The target is a flagellar basal body-associated FliL family protein from Desulfovibrio.

Target sequence: GAAQQSPPAGARIERQSDLPRSSGMVLPLPPVTVNLSDPGGRRYLKLGMEVEVNADVSAELKAHSARIRDAVIMLLAGKSYGDISTPDGKVLLKAEIAARLNQILGAQRVVRVYLTDFVVE

Starting binder sequence: QADEFLREVLPREIDEMYRDFARSDDADDFDAEEFEEIFEIARREREALAEFVRSDEEALNAVTIAFVRQLLERRRRARRQ

Predicted starting complex, target first:
Amino acid sequence: GAAQQSPPAGARIERQSDLPRSSGMVLPLPPVTVNLSDPGGRRYLKLGMEVEVNADVSAELKAHSARIRDAVIMLLAGKSYGDISTPDGKVLLKAEIAARLNQILGAQRVVRVYLTDFVVE
Amino acid sequence: QADEFLREVLPREIDEMYRDFARSDDADDFDAEEFEEIFEIARREREALAEFVRSDEEALNAVTIAFVRQLLERRRRARRQ
């Protein structure tokens, strides 16, 4: 990848004339709050996510918003704080979310998941 | 034997995980058929995870170990109904 990738191309996109065929299109997902499976049931995860996609699937993500939220909640429902607090656990979680999203989309569109907010209370 | 099965069927990276688990107390909770099913699932998930964990073998192995441990916990929980 060229270092020429400007900061989130939003500012450049407003010019409309030479939209990059953007590798690295990043789309937000609705945040989720999930009870973790720790003893006592008192831990919550507030998870913010963005996804890097190889095609503009904004409409599909919106159309499947409830399915996506449900899939992420179900994925997290069996996890404890210990499962997700380690670097390896977070890498696994990102990969699992990407796989579920691609299943919902019916094609390999999501190439990376970014955890933009990760708050355990 | 289980070691020969792992070397012939599962990727080599999973062989060590199977051996470590087979020596643990948790191994007695699962019979051979259930073991085979779990590691079949792990093998398929590792292939899918490799698309998203590109850096090196060590990272992919660590993520695969984490997946197996979490899968075992889910199976154990489901059996306790």
């Amino acid at each position: 990848g060229a270092a020429q990738q400007s900061p989130p191309a939003g500012a450049r996109i407003e010019r409309q004339s030479d939209l990059p065929r953007s590798s690295g299109m990043v789309l937000p997902l609705p945040p989720v709050t999930v009870n973790l499976s720790d003893p006592g049931g008192r831990r919550y995860l507030k998870l913010g996510m963005e996804v890097e996609v190889n095609a503009d699937v904004s409409a599909e993500l919106k159309a499947h918003s409830a399915r996506i939220r449900d899939a992420v909640i179900m994925l997290l429902a069996g996890k404890s704080y210990g499962d997700i607090s380690t670097p390896d656990g977070k890498v696994l979680l990102k990969a699992e979310i990407a796989a579920r999203l691609n299943q919902i989309l019916g094609a390999q569109r999501v190439v990376r998941v970014y955890l933009t907010d990760f708050v355990v209370e | 034997q289980a070691d020969e099965f792992l070397r012939e069927v599962l990727p080599r990276e999973i062989d060590e995980m199977y051996r470590d688990f087979a020596r643990s107390d948790d191994a007695d909770d699962f019979d051979a058929e259930e073991f085979e099913e779990i590691f079949e699932i792990a093998r398929r998930e590792r292939e899918a995870l490799a698309e998203f964990v590109r850096s090196d073998e060590e990272a992919l192995n660590a993520v695969t170990i984490a997946f197996v441990r979490q899968l075992l916990e889910r199976r154990r929980r489901a059996r306790r109904q």

All structures and binding effects described here are inferred by computation, not observed in experiments.

The first round changes binder Leu49 to Arg in helix 2, and Gln70 to Glu and Arg74 to Asp in helix 3. The starting design has no reliable docked position, so their original partners are unknown. In simulations of the complex, the variant is predicted to bind less favorably. It also fails to settle, leaving no contacts to explain the decline, and the starting design remains the incumbent.

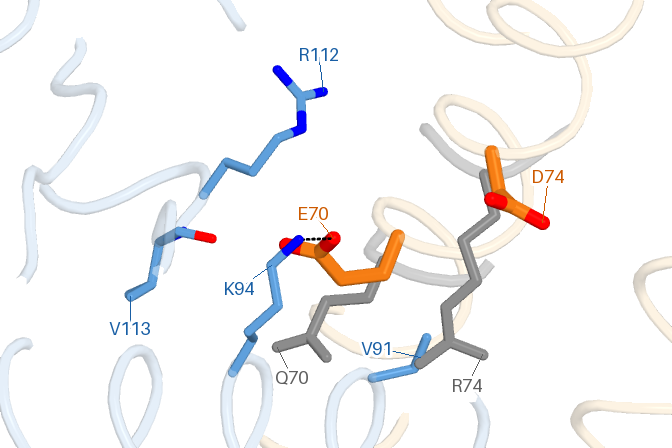
Gln70 to Glu and Arg74 to Asp with target Val91, Lys94, Arg112 and Val113; in the close-ups, old side chains are gray, new ones orange and target residues blue. Dashes in these pictures mark polar contacts in a single prediction; the text follows the consensus of the predictions, so the two can differ.

The second round changes Glu51 to Arg in helix 2, Gln70 to Phe and Arg74 to Asn, again at positions without known partners. Carrying these changes, the binder is predicted to attach less firmly. Its placement stays uncertain, and the changes are dropped.

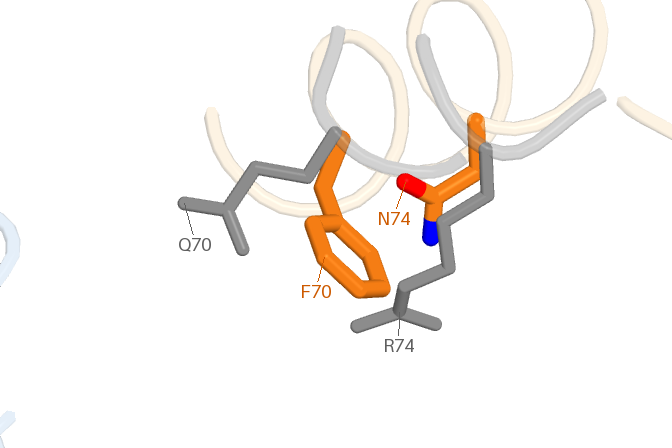
Gln70 to Phe and Arg74 to Asn, with no target residue near enough to draw.

The third round combines Glu51 to Lys, Phe52 to Leu and Gln70 to Trp, none with established contacts. Calculations indicate that the set disfavors complex formation. Without a dependable model of the complex, the cause cannot be traced, and the incumbent stands.

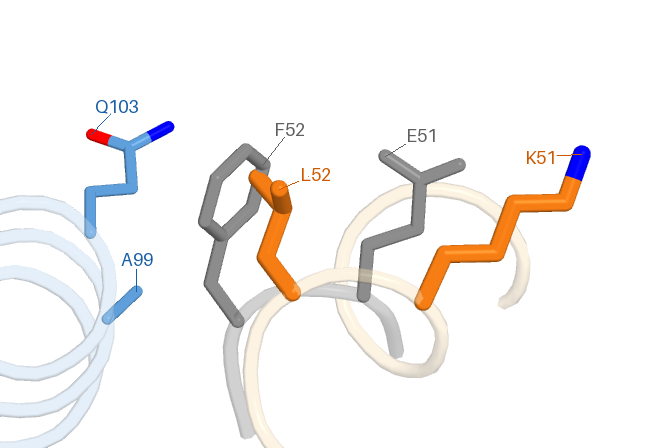
Phe52 to Leu and Glu51 to Lys with target Ala99 and Gln103.

The fourth round changes Leu49 to Phe and, in helix 3, Phe67 to Arg and Arg74 to Ile. Their partners are likewise undefined. The combination is expected to weaken binding. No clear interface emerges to show why, and it is discarded.

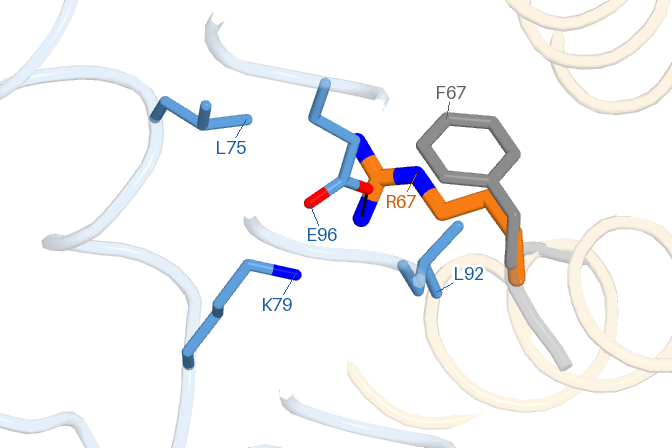
Phe67 to Arg with target Leu75, Lys79, Leu92 and Glu96.

The fifth round changes only Ala62 to Thr, at a helix 3 position with no assigned partner. Here, predicted binding stays about where it was. The slightly larger, polar side chain leaves the docking unresolved and is not kept.

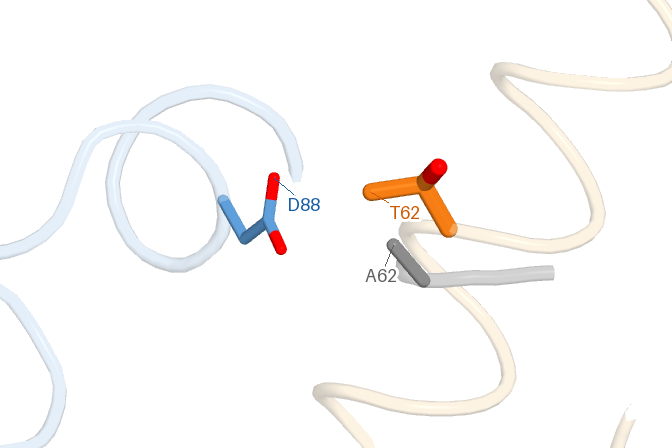
Ala62 to Thr with target Asp88.

The sixth round tests Phe67 to Arg alone, still without a known contact for the phenylalanine. In simulations, this variant is predicted to bind more favorably, and it becomes the incumbent. A credible complex now appears, with Arg67 resting against target Leu92. Arginine may suit this site because its hydrocarbon stem can cover a leucine while its charged tip stays near water. In the fourth round, the accompanying changes apparently masked this benefit.

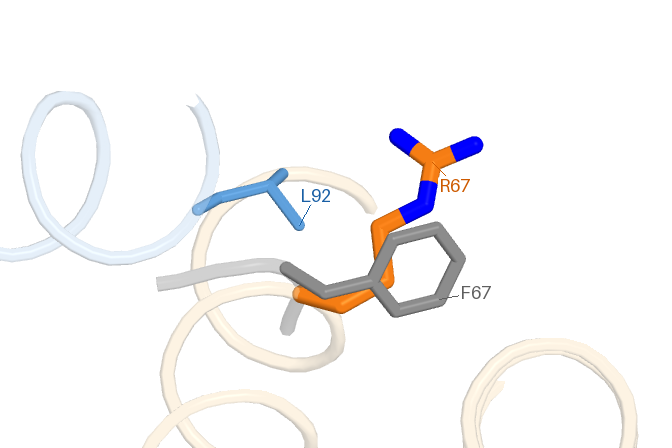
Phe67 to Arg with target Leu92.

The seventh round changes Ala48 to Leu and Val53 to Phe in helix 2, together with Ala62 to Arg. Ala48 has no persistent contact, Val53 lies against target Ala98 and Ala99, and Ala62 grazes target Val91. With these changes, the binder is predicted to attach much more firmly, and all are carried forward. Phe53 covers target Val91 and Ala95, Arg62 forms a salt bridge with target Asp88, and Leu48 brushes target Gln103.

The binder also shifts. Its Phe52 leaves target Asn102 and Gln103 for Ala98 and Val111, its Glu51 loses a backbone hydrogen bond to target Gln108, and its Glu45 approaches the like-charged target Glu96. An aromatic ring on a nonpolar helix face and a complementary charge nearby plausibly explain the gain, although no single change can be credited.

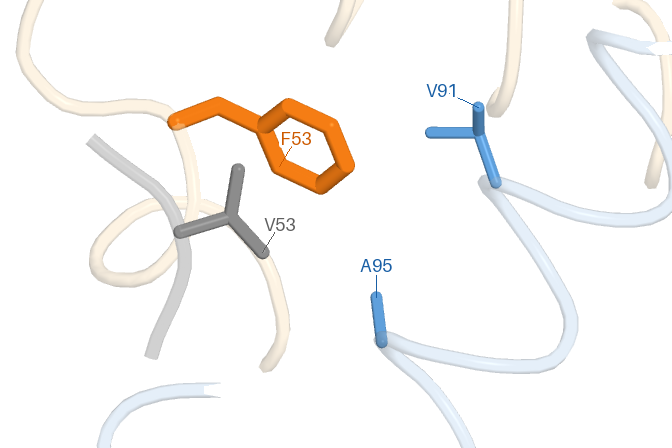
Val53 to Phe with target Val91 and Ala95.

The eighth round changes Arg62 to Asp, Gln70 to Asn and Arg74 to Asn. Arg62 pairs with target Asp88, Gln70 hydrogen-bonds to target Lys79 and the backbone of Asp83, and Arg74 skims target Gly78. Calculations indicate that the set strongly disfavors complex formation, and it is rejected. The binder no longer docks reliably. Asp62 would probably repel target Asp88, and Asn70 may be too short to reach the glutamine's partners.

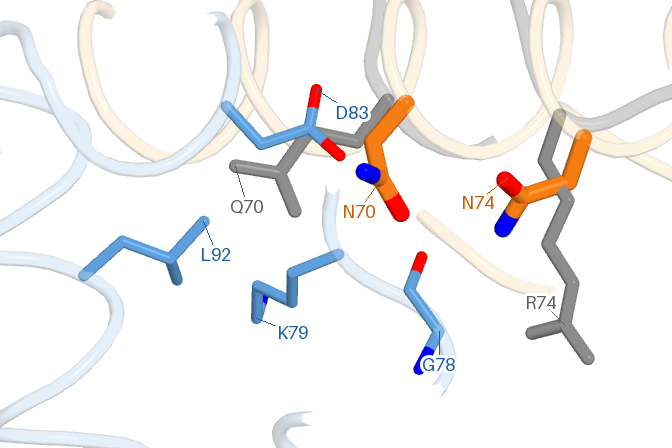
Gln70 to Asn and Arg74 to Asn with target Gly78, Lys79, Asp83 and Leu92.

The ninth round changes Tyr18 to Arg in helix 1 and Phe52 to Tyr. Tyr18 has no lasting target contact, while Phe52 sits against target Ala98, Ala99 and Val111. The pair is expected to improve binding and enters the incumbent. Tyr52 lies between the target's helix (Lys94, Ala95, Ala98) and strand (Val111, Arg112), and hydrogen-bonds to the backbone of Val113. Elsewhere, binder Glu51 gains contact with target Gln108, and binder Arg67 loses a salt bridge to target Glu96. Since Arg18 stays off the interface, the likelier contributor is tyrosine, which retains the ring and adds a hydroxyl able to bond to the strand.

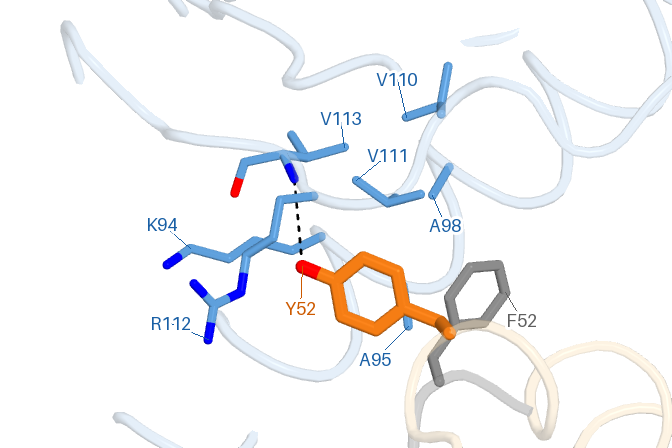
Phe52 to Tyr with target Lys94, Ala95, Ala98, Val111, Arg112 and Val113.

The tenth round changes Arg54 to Tyr, in a binder loop, and Arg74 to Asn. Arg54 grazes target Val111, and Arg74 now hydrogen-bonds to the backbone of target Gly78. For this pair, computed binding remains roughly level, so the incumbent is retained. Tyr54 finds no steady partner, Asn74 only brushes target Gly78 and Asp83, and binder Glu51 slips off target Gln108. The lost contacts appear peripheral, which suggests that Asn74 is not the main problem in the eighth round.

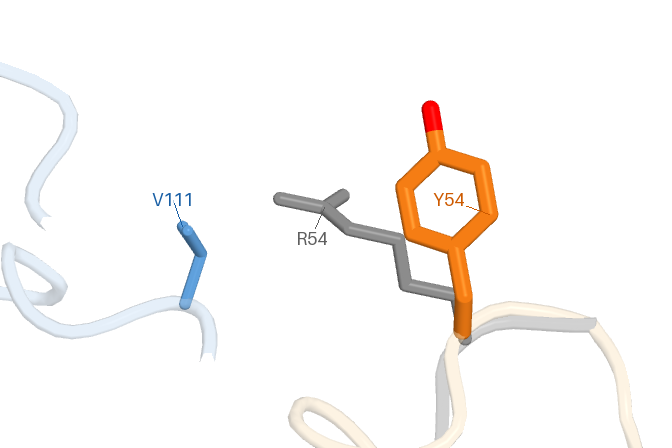
Arg54 to Tyr with target Val111.

The eleventh round changes Glu51 to Ile, where the glutamate rests on Gln108 in a target loop. In simulations, the variant is predicted to bind about as favorably as the incumbent, and it is not adopted. Ile51 keeps that contact, so a negative charge seems unnecessary here. Binder Arg74 again loses its hydrogen bond to target Gly78 without evident cost.

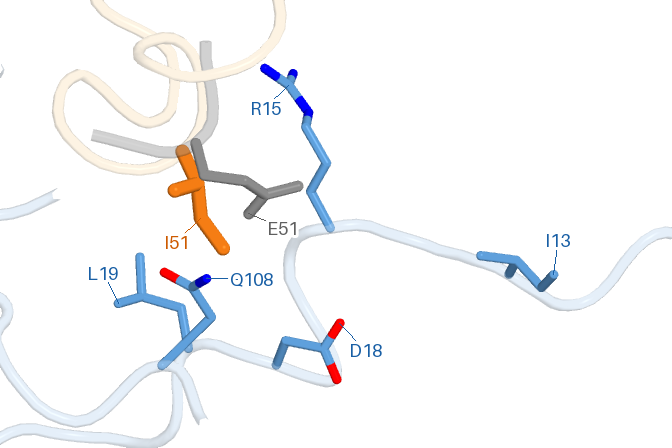
Glu51 to Ile with target Ile13, Arg15, Asp18, Leu19 and Gln108.

The twelfth round changes Gln70 to Lys and Arg74 to Lys, replacing the residues bonded to target Lys79 and Asp83 and to target Gly78, respectively. So altered, the binder is predicted to attach far less firmly, and the incumbent stays. Lys70 merely grazes target Gly82 and Asp83, and Lys74 grazes Gly78. Given the earlier tolerance at position 74, position 70 is the likelier cause. A glutamine amide both donates and accepts hydrogen bonds, whereas lysine only donates and brings a positive charge toward target Lys79.

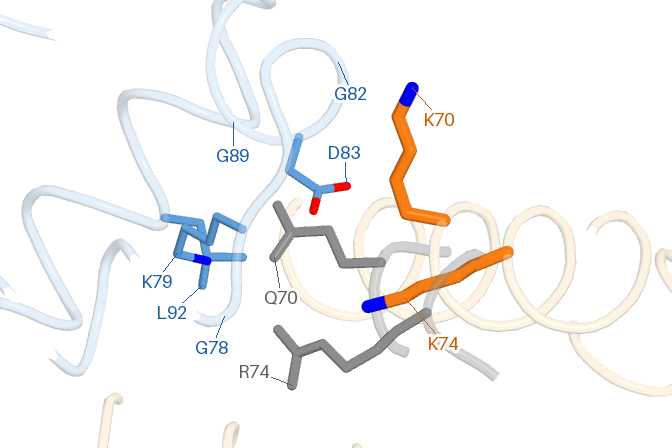
Gln70 to Lys and Arg74 to Lys with target Gly78, Lys79, Gly82 and Asp83.

The thirteenth round changes Arg54 to Leu, at the edge of target Val111, and Gln70 to His, beside target Lys79 and Asp83. Calculations indicate that the pair greatly disfavors complex formation, and it is set aside. No dependable docking remains. Because position 54 tolerates tyrosine, suspicion again falls on position 70, where a rigid ring may not reproduce the reach and bonding geometry of glutamine.

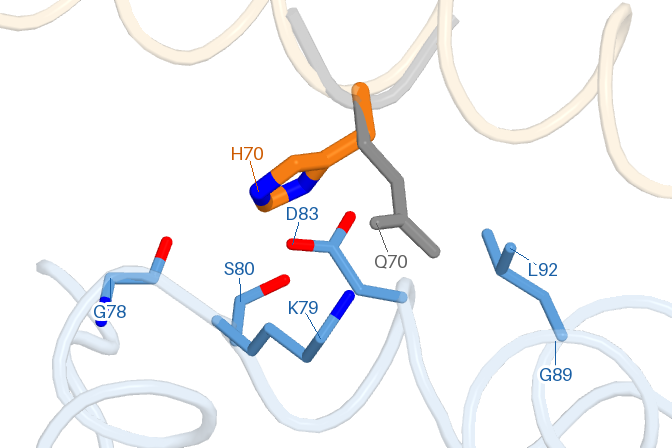
Gln70 to His with target Gly78, Lys79, Ser80 and Asp83.

The fourteenth round changes Glu51 to Gln, Tyr52 to Asp and Arg67 to Val. Glu51 touches target Gln108, Tyr52 bridges the target's helix and strand, and Arg67 covers target Leu92 near the like-charged Lys79. The set is expected to weaken binding sharply and is not retained. The binder's position becomes uncertain. Aspartate would put a small charged group on a largely nonpolar surface, and valine lacks the reach of arginine, so either could be responsible.

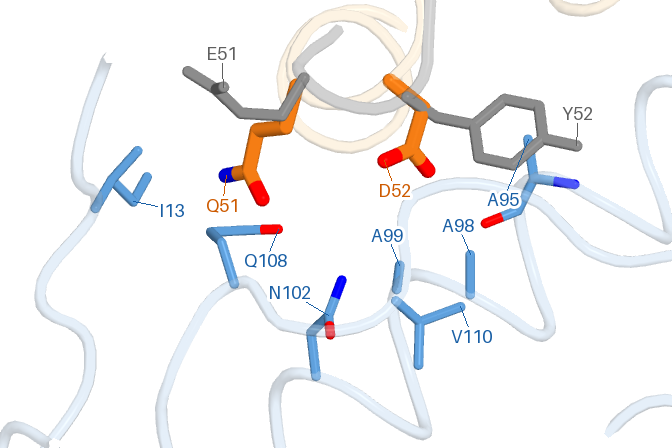
Tyr52 to Asp and Glu51 to Gln with target Ala95, Ala98, Ala99 and Gln108.

The fifteenth round changes Arg23 to Glu in helix 1, Asp31 to Glu in a loop, and Phe53 to Leu. Of these, only Phe53 steadily touches the target, at Val91 and Ala95. With this combination, predicted binding gets much worse, and the incumbent holds. Leu53 reaches Ala95 but not Val91, while binder Tyr52 loses target Lys94 and binder Glu51 loses target Gln108. Leucine is probably too small for this patch, though the glutamates, which remain off the interface, could act indirectly.

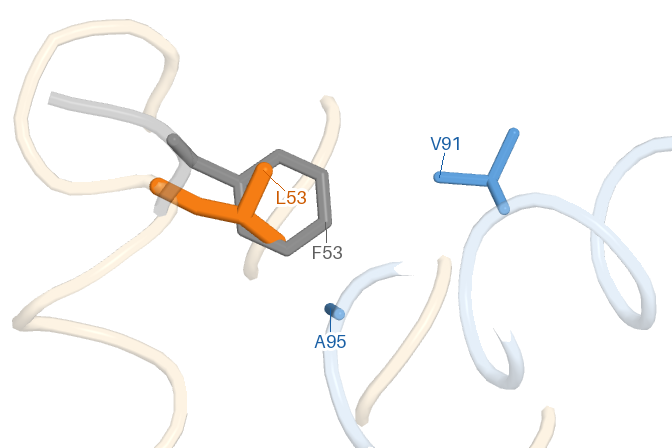
Phe53 to Leu with target Val91 and Ala95.

The sixteenth round changes Glu51 to Ser, again at the contact with target Gln108. In simulations, the variant is predicted to bind about as well as the incumbent, which it does not replace. Ser51 hydrogen-bonds to Gln108, an exchange of packing for a polar contact that seems to bring no net benefit.

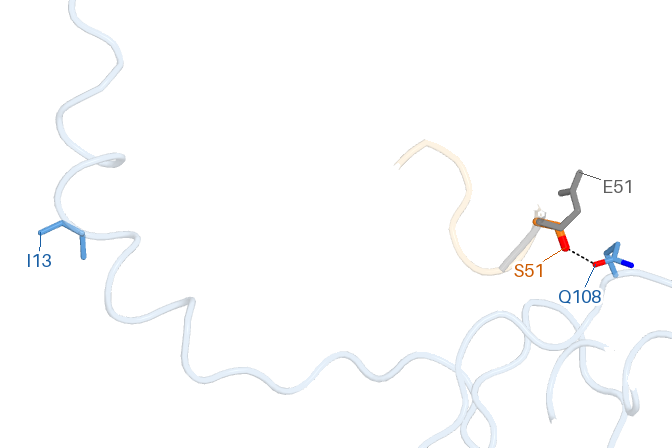
Glu51 to Ser with target Ile13 and Gln108.

The seventeenth round changes Leu49 to Tyr and Phe53 to Gly. Leu49 lies on target Ala95 and Glu96, next to Phe53 on target Val91 and Ala95. Carrying both, the binder is predicted to attach much less firmly, and neither is kept. The complex loses its defined arrangement. Glycine removes the ring altogether and tends to destabilize helices, while the bulkier Tyr49 may add crowding.

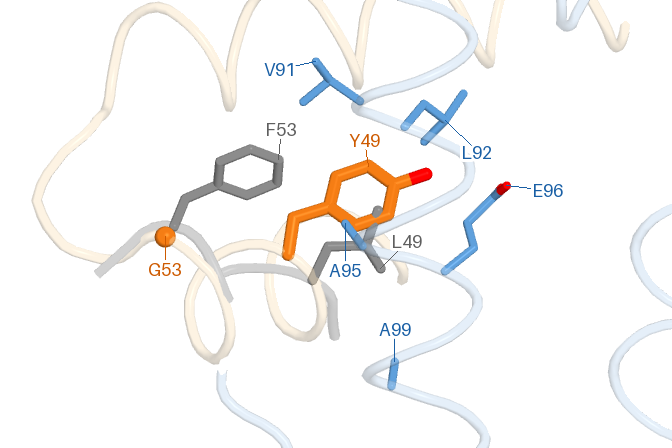
Leu49 to Tyr and Phe53 to Gly with target Val91, Leu92, Ala95 and Glu96.

The eighteenth round changes Pro11 to Arg in helix 1, which has no regular target partner, and Arg62 to Ala, at the salt bridge to target Asp88. Calculations indicate that the pair strongly disfavors complex formation, leaving the incumbent in place. Neither new residue holds a contact, and binder Tyr52 loses target Lys94 and its hydrogen bond to Val113. The missing salt bridge is the likelier cause, and it may normally steady the wider interface.

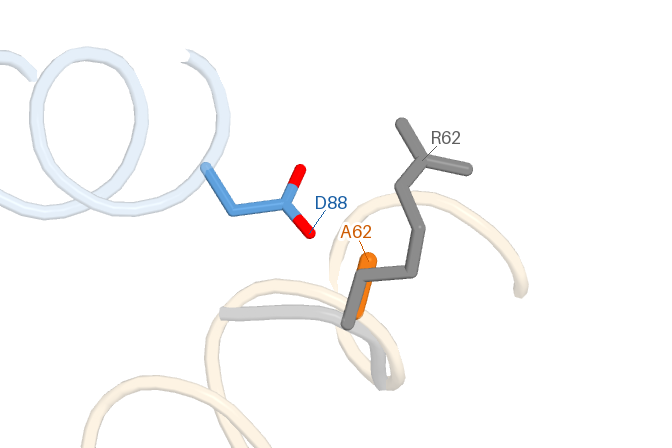
Arg62 to Ala with target Asp88.

The nineteenth round changes Glu51 to Thr, against target Gln108, and Val63 to Ala in helix 3, against target Val91 and Leu92. The pair is expected to leave binding essentially as it is and is not adopted. Thr51 only skims Gln108, and Ala63 keeps Leu92 but loses Val91. A new contact between binder Ala66 and target Asp88 may partly compensate.

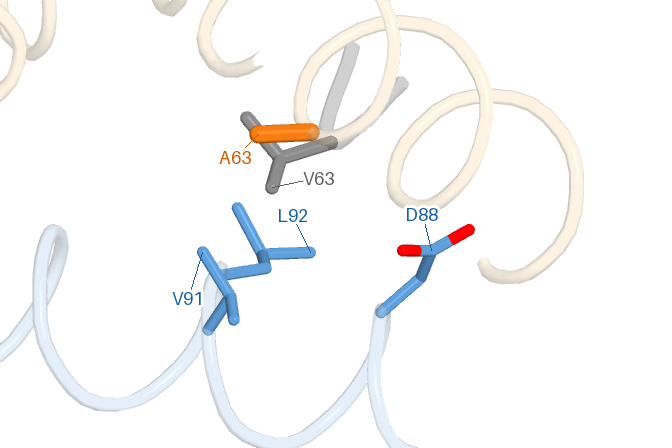
Val63 to Ala with target Asp88, Val91 and Leu92.

The best design overall is that of the ninth round, predicted to bind far better than the start through a confidently modelled interface. It carries Tyr18 to Arg, Ala48 to Leu, Phe52 to Tyr, Val53 to Phe, Ala62 to Arg and Phe67 to Arg.

Final binder sequence: QADEFLREVLPREIDEMRRDFARSDDADDFDAEEFEEIFEIARRERELLAEYFRSDEEALNRVTIARVRQLLERRRRARRQ

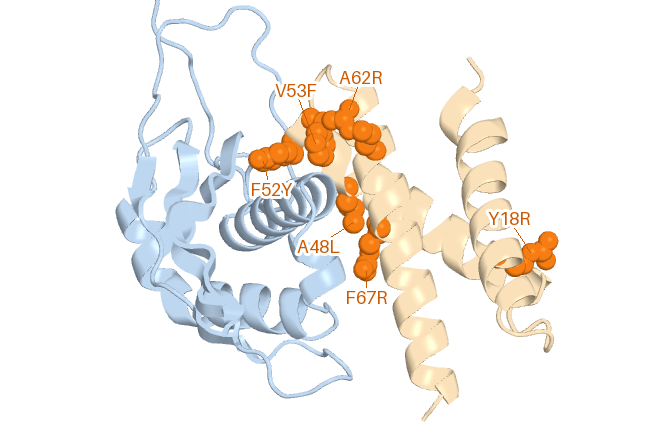
The whole final complex, with the target pale blue, the binder pale orange and side chains that differ from the start as orange spheres.

Against this target, the predictions favor a binder that covers the helical surface from Val91 to Ala98 with nonpolar groups and secures its edges with polar ones. On binder helix 2, they favor tyrosine at position 52, reaching the backbone of target Val113, and phenylalanine at 53, spanning target Val91 and Ala95, with Leu49 alongside. On helix 3, they favor arginine at 62 opposite target Asp88, arginine at 67 over target Leu92, and glutamine at 70 between target Lys79 and Asp83. Binder positions 51, 54, 63 and 74 appear more tolerant.

The changes to avoid are smaller side chains at 53, aspartate at 52, loss of the positive charge at 62, and replacement of Gln70. Each accompanies a large predicted loss, but always alongside other changes, so its individual share remains an inference.